Designing a minibinder against a thioredoxin domain-containing protein from Gamasina

Target sequence: MPMFRTCFFSAISAFRRSVNAPTPLNSYRNVSVTAWRADMFTIQDENDFKEKVLKSDKPVVVNFKATWCGPCKLLTPRLEKIMDSRNSSMHFAKVDIDDNAELAMEFSIDAVPAILTFKGGKLVDKVIGSKDDDQLIALVDKLK
Starting binder, the first running best: DPDDDRAYNRAKFLFRIFLRSGRSMEEFEDFFESLARKFGLKRSRRFRRLYREFREEFERRRQ

Computed backbone of the complex, before any changes:
Amino acid sequence: MPMFRTCFFSAISAFRRSVNAPTPLNSYRNVSVTAWRADMFTIQDENDFKEKVLKSDKPVVVNFKATWCGPCKLLTPRLEKIMDSRNSSMHFAKVDIDDNAELAMEFSIDAVPAILTFKGGKLVDKVIGSKDDDQLIALVDKLK
Amino acid sequence: DPDDDRAYNRAKFLFRIFLRSGRSMEEFEDFFESLARKFGLKRSRRFRRLYREFREEFERRRQ
């Protein structure tokens, strides 16, 4: 093996440094990627809902769910995938009703899963139960 | 205790949602465990009565 493979190995090392170098700054500057992923958030309480949903400048899709709810475990990942491709124009909020019974009362959530959509701080749609991907896409794209 | 009463009222509200959403006894046990943990319900005669009442109602409604 000629010593010229050392030059190739050096190029790989430089490539690794480039990948590693973005880590501190990219983690800090990962705001655009993390902000697109951070536009998917879990609501902590009623005030958090007001700030992140009702006062949002972007439409917000809100998924009411619970950890014990089997259908919720199937719906939430599918909705996350649909919202991921739209994260530059709208937000996705998750609400666990066991942590936020008061929000469930306020919006008359009588079953989970449920999906509420908001635009300009106003409720647009409220849908109870599981939906297929076409129904979810139609629901979300109505906010555009 | 007003705080205890508030926790039990929230539990009853969430149980109504569970009745419309839950399908299995396994889901019921998960529901009640989560509820007791998150609301800090103390082990008591009241707690055991709540469990019994919820379980009986859920079993009555199962189809």

Every structure and every ranking below is a computed prediction; none of it was measured in an assay.

1. Suppose the first variant carries L14->A+K38->R. On the binder's helix 1, L14 packs against the target's I97 and A101; on helix 2, K38 forms salt bridges with the target's D96 and D99. What follows? The variant ranks far worse, and the running best stands. No reliable placement is predicted, so new contacts can't be read. Arginine keeps lysine's positive charge, so the lost bulk at 14 is the likelier problem, though the pair was not separated.

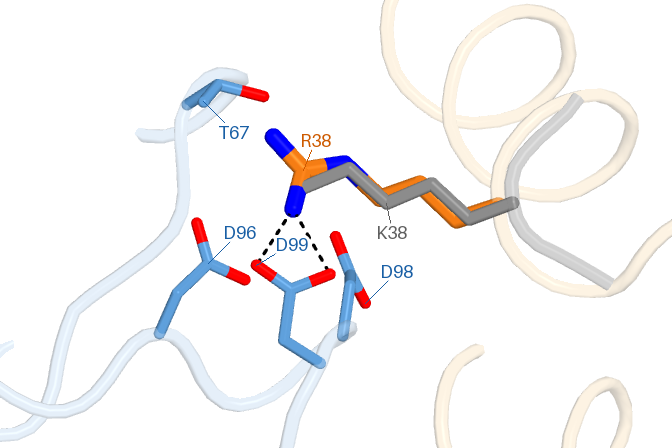
Close-up of K38->R, with the old side chain gray, the new one orange and the target's T67, D96, D98 and D99 blue. In every panel, a dashed line is a polar contact in that particular model; only those that persist from model to model count as bonds in the text.

2. What if F13->L+F18->L+F31->N+K38->N are made together? In the running best, F13 on helix 1 rests on the target's A104 and M105, F18 (helix 1) and F31 (helix 2) both cover the target's W68, and K38 pairs with D96 and D99. Computed binding goes down sharply, and the binder finds no dependable position. Losing aromatic surface around W68 and a positive charge near the aspartates may both matter; the running best is kept.

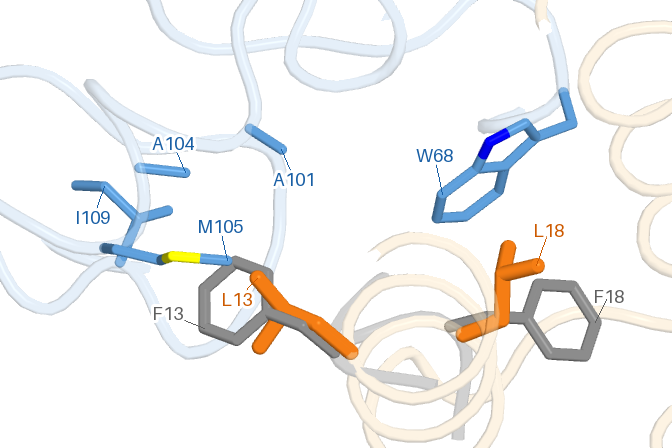
Close-up of F13->L and F18->L beside the target's W68, A101, A104, M105 and I109.

3. Now consider I17->Q+F31->T. The binder's I17, on helix 1, nestles among the target's I97, I109, D110, A111 and V112, while F31 on helix 2 lies against W68. Can polar side chains serve in both places? The predicted effect is strongly negative, and the running best is unchanged. The model gives no trustworthy pose to inspect. Probably polar glutamine suits the largely nonpolar surroundings of I17 poorly, but F31->T may share the blame.

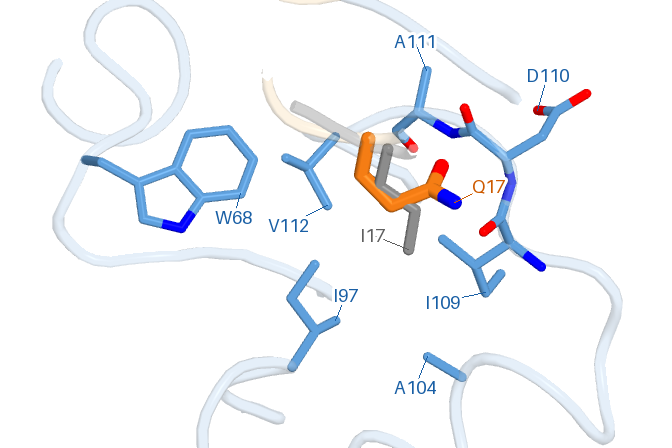
Close-up of I17->Q beside the target's W68, I97, A104, I109, D110, A111 and V112.

4. Would more tyrosine help? This variant has F13->S+R20->Y+S21->Y+F31->L. On helix 1, F13 touches A104 and M105, R20 hydrogen-bonds to the backbone of the target's D110, and S21 does the same at V112 while touching W68; on helix 2, F31 covers W68. The variant is expected to be a much weaker binder, so the running best remains. Its docking is unresolved. Tyrosine at 20 gives up a positive charge beside D110, one plausible cost among several.

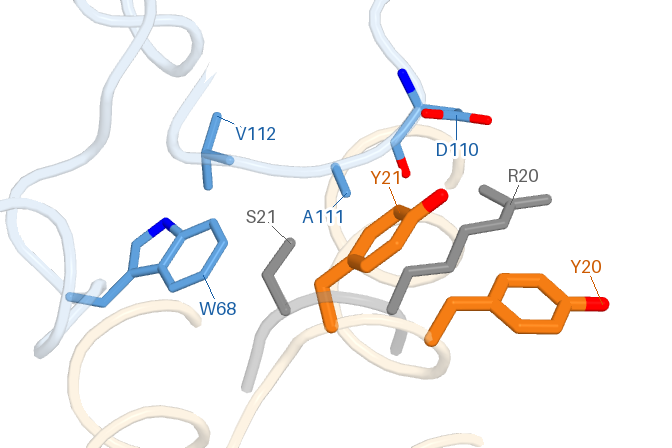
Close-up of R20->Y and S21->Y beside the target's W68, D110, A111 and V112.

5. What does F13->V+R20->Y+F31->V+F39->N do? F13, R20 and F31 have the roles just described, and F39, on helix 2, only grazes the target's D98. The variant ranks far worse, leaving the running best in place. This time the pose is readable: V13 keeps M105 but not A104, Y20 merely brushes D110 and A111, V31 still meets W68, and N39 has no lasting contact. The binder's E27 also loses its hydrogen bond to the backbone of G70. Smaller side chains and a lost charge at 20 together probably weaken the fit.

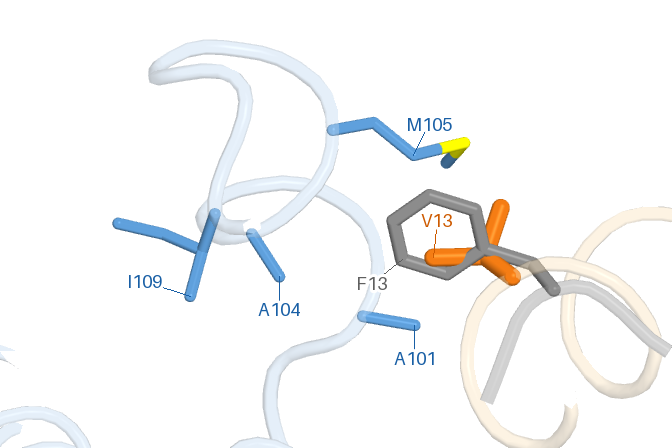
Close-up of F13->V beside the target's A101, A104, M105 and I109.

6. Next come F13->L+L14->R+F18->Y+E27->R. F13 sits on A104 and M105, L14 on I97 and A101, and F18 on W68, all from helix 1; from helix 2, E27 hydrogen-bonds to the backbone of the target's G70. How does the interface cope? Binding is predicted to be severely impaired, and the running best does not change. The complex can't be placed with confidence. A charged arginine where leucine met nonpolar I97 and A101 is a likely fault, though not an isolated one.

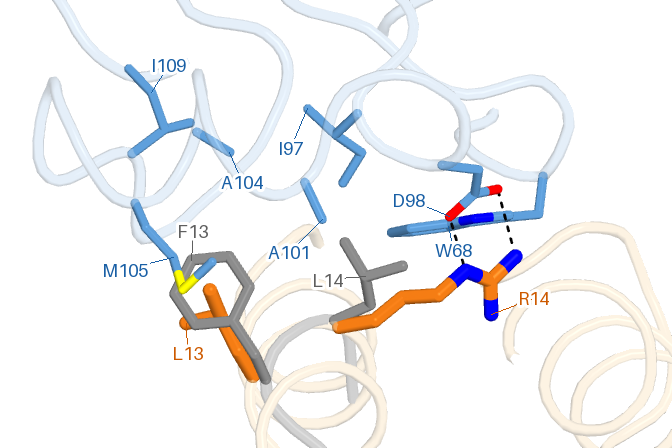
Close-up of F13->L and L14->R beside the target's W68, I97, D98, A101, A104, M105 and I109.

7. Do gentler mutations matter? Take R23->G+D30->E. R23 is in the loop between the helices and has no steady contact with the target; D30, on helix 2, packs against W68. This variant ranks better and becomes the running best, so both mutations are carried forward. G23 still touches nothing, E30 still meets W68, and S21 gives up its packing on V112. Glutamate keeps aspartate's charge with a longer side chain, but the contacts don't explain the gain.

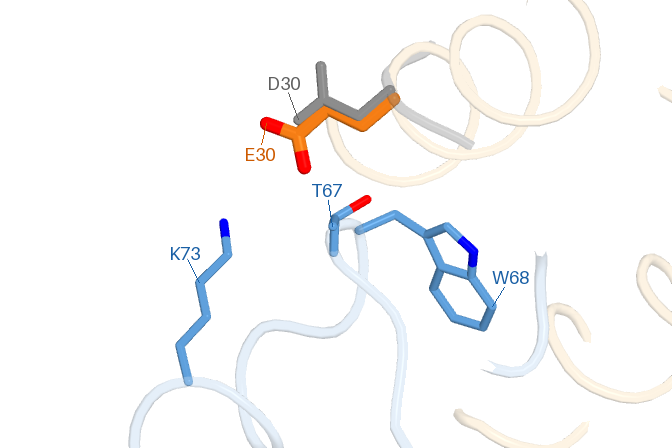
Close-up of D30->E beside the target's T67, W68 and K73.

8. On this new running best, try L14->H+S21->V+R37->S+K38->R. L14 packs on I97 and A101; S21 touches W68 and hydrogen-bonds to the backbone of V112; on helix 2, R37 is free of the target and K38 lies along D98 and D99. Is this an advance? Computed binding falls steeply, no firm pose emerges, and the running best holds. Valine's side chain can't make serine's hydrogen bond, and histidine is more polar than leucine; either could contribute.

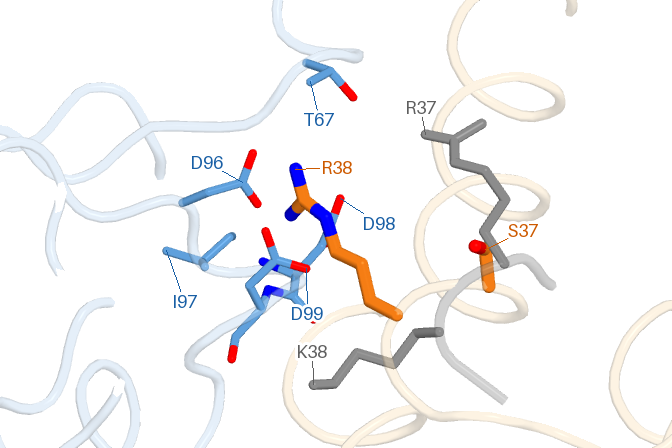
Close-up of R37->S and K38->R beside the target's T67, D96, I97, D98 and D99.

9. How much does one aromatic ring count? The variant is N9->L+F18->A, both on helix 1. N9 only skims the target's M105, while F18 packs on W68. It is expected to be a far weaker binder, and the running best stays. L9 still skims M105 and A18 still reaches W68, but the binder shifts, and contacts from L14 to A101, I17 to I109 and E27 to G70 disappear. Alanine's much smaller surface against W68 is the probable cause.

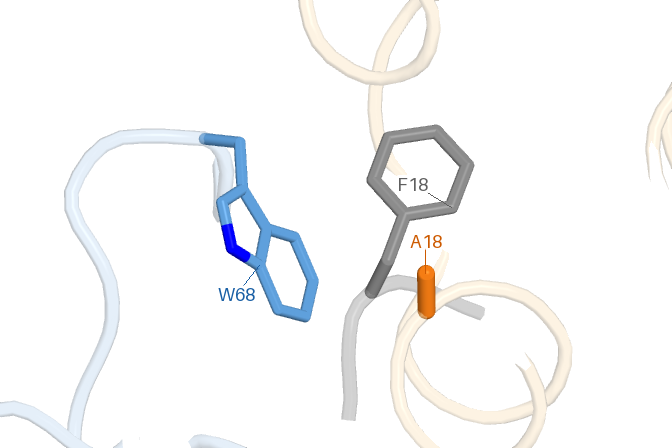
Close-up of F18->A beside the target's W68.

10. Consider R10->I+F13->Y+L14->M+F31->A. On helix 1, R10 forms a salt bridge with the target's E102, F13 covers A104 and M105, and L14 meets I97 and A101; F31, on helix 2, covers W68. Do the new side chains compensate? The predicted effect is strongly negative, so nothing is carried forward. Y13 gains hydrogen bonds to the backbone of A104, M105 and I109, M14 adds D98, and A31 keeps W68. I10 still touches E102, but without a charge it can't form the salt bridge, which may outweigh those gains.

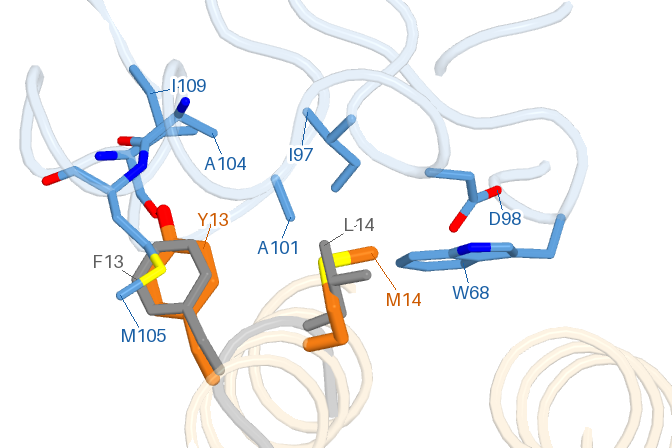
Close-up of F13->Y and L14->M beside the target's W68, I97, D98, A101, A104, M105 and I109.

11. What about R10->H+I17->K? R10 pairs with E102, and I17 sits among I97, I109, D110, A111 and V112, both on helix 1. The variant ranks far worse than the running best, which is retained. There is no believable pose from which to read contacts. Lysine brings a charge to a mostly nonpolar site, a likely penalty even with D110 nearby, but R10->H can't be ruled out.

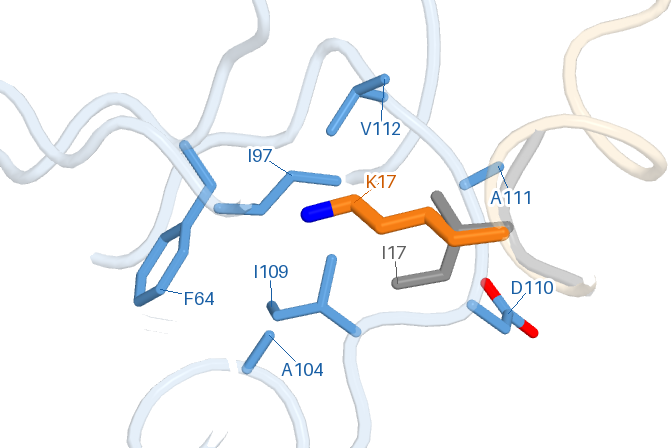
Close-up of I17->K beside the target's F64, I97, A104, I109, D110, A111 and V112.

12. Can F13->T+L14->M work on helix 1, where F13 meets A104 and M105 and L14 meets I97 and A101? Here the ranking is about level, and the running best is kept. T13 holds M105 but drops A104, and M14 retains both of leucine's contacts. I17 loses I109 and V112, while S21 regains V112. Methionine is nonpolar like leucine, which may help explain why so little changes.

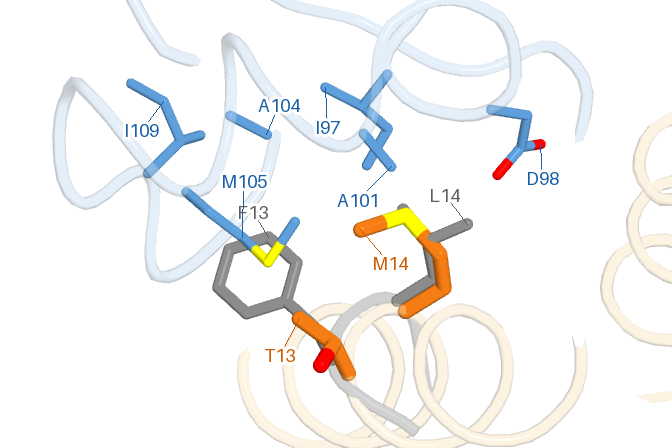
Close-up of F13->T and L14->M beside the target's I97, D98, A101, A104, M105 and I109.

13. Now F13->Y+L14->I+I17->T+R37->S. F13, L14 and I17 make their usual helix 1 contacts, and R37 touches nothing on the target. Better or worse? Worse, by a plain margin, so the running best survives. Y13 gains hydrogen bonds to the backbone of A104 and I109, I14 keeps I97 and A101, S37 stays free, and T17 loses I109 and V112. The previous variant lost those same two contacts at no clear cost, so threonine's greater polarity is only a tentative reason.

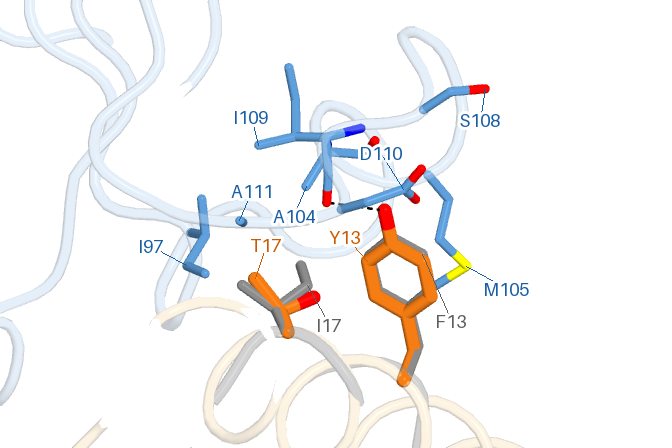
Close-up of F13->Y and I17->T beside the target's I97, A104, M105, S108, I109, D110 and A111.

14. Does F13->A+L14->M+R20->K+E30->W do better? F13 packs on A104 and M105, L14 on I97 and A101, R20 on D110, and E30, on helix 2, on W68. Binding is predicted to be impaired, though not drastically, and the running best remains. A13 keeps only M105, M14 keeps both partners, K20 gains a salt bridge with D110, and W30 still meets W68. S34 on helix 2 loses its hydrogen bond to D98. These mixed changes don't single out a cause.

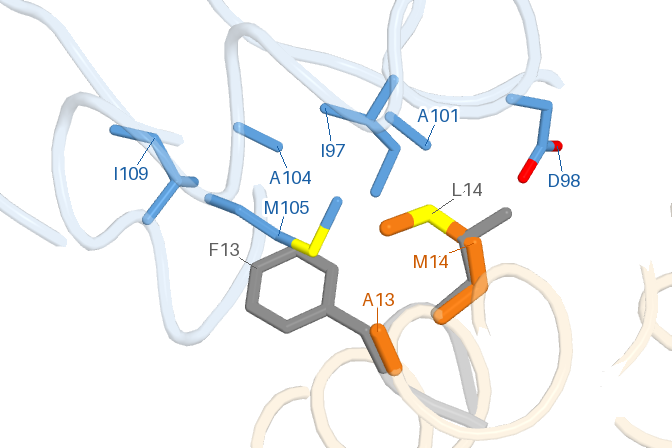
Close-up of F13->A and L14->M beside the target's I97, D98, A101, A104, M105 and I109.

15. What if the charges change, with S21->D+K38->L? S21 touches W68 and hydrogen-bonds to the backbone of V112, and K38 packs along D98 and D99. Computed binding drops by a large margin, and the running best persists. D21 now just brushes V112 and L38 just brushes D98, while E27 loses G70. Leucine removes a positive charge facing two aspartates, probably part of the cost.

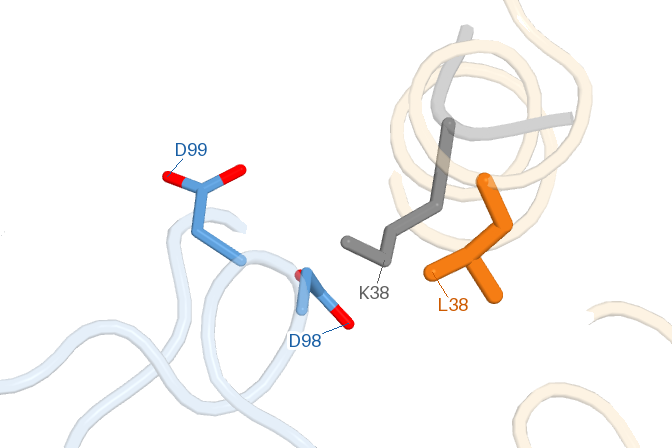
Close-up of K38->L beside the target's D98 and D99.

16. Finally, R6->Y+S34->R+K38->R+F39->Y. R6, on helix 1, and F39, on helix 2, have no steady contact; S34 hydrogen-bonds to D98, and K38 packs on D98 and D99. Where does this land? It ranks better and becomes the running best, with all its mutations kept. Y6 hydrogen-bonds to E102, R34 forms salt bridges with D96 and D99 and a hydrogen bond to T67, R38 hydrogen-bonds to the backbone of D99, and Y39 grazes A101. Added positive charge beside the aspartates is the likeliest reason, though the mutations were not tested apart.

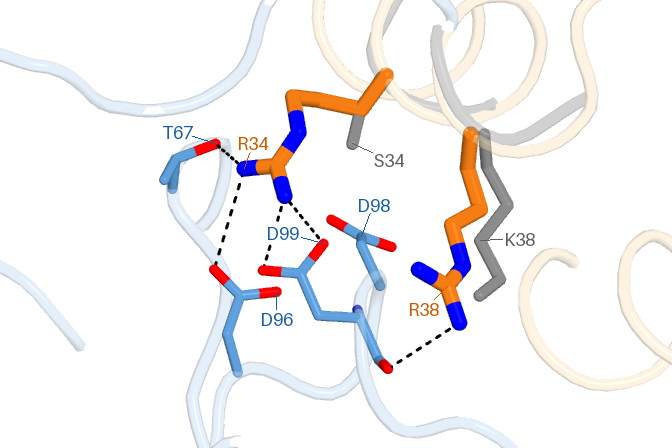
Close-up of S34->R and K38->R beside the target's T67, D96, D98 and D99.

The last variant is the overall best, and it ranks far better than the starting design.

Final binder sequence: DPDDDYAYNRAKFLFRIFLRSGGSMEEFEEFFERLARRYGLKRSRRFRRLYREFREEFERRRQ

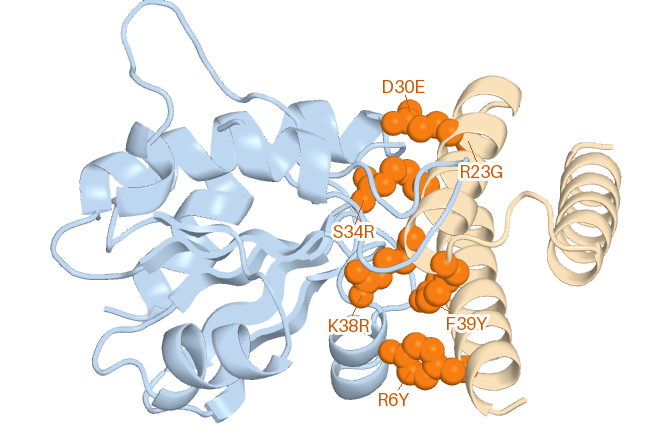
The whole final complex, with the target pale blue, the binder pale orange and the side chains that differ from the start shown as orange spheres.

What does this target want from a binder? The predictions favor nonpolar side chains at 14 and 17, facing I97, A101 and I109. Leucine and isoleucine serve there; methionine at 14 can hold level, while polar or charged replacements appear only in variants that lost ground. Around W68, they favor phenylalanine at 18 and 31, since every variant changing either one fell far behind, always alongside other mutations.

The target's acidic residues call for positive charge: arginine at 10 for E102, at 20 for D110, and at 34 and 38 for D96, D98 and D99. Avoid uncharged replacements at 10, 20 and 38. Serine at 21 and glutamate at 27 are worth keeping for their hydrogen bonds to the target's backbone, and glutamate at 30 sits well by W68. Position 13 looks more forgiving, since threonine there held level alongside L14->M. Extra hydrogen bonds from tyrosine at 13 did not rescue the variants that had them, a reminder to judge the whole interface rather than one new contact.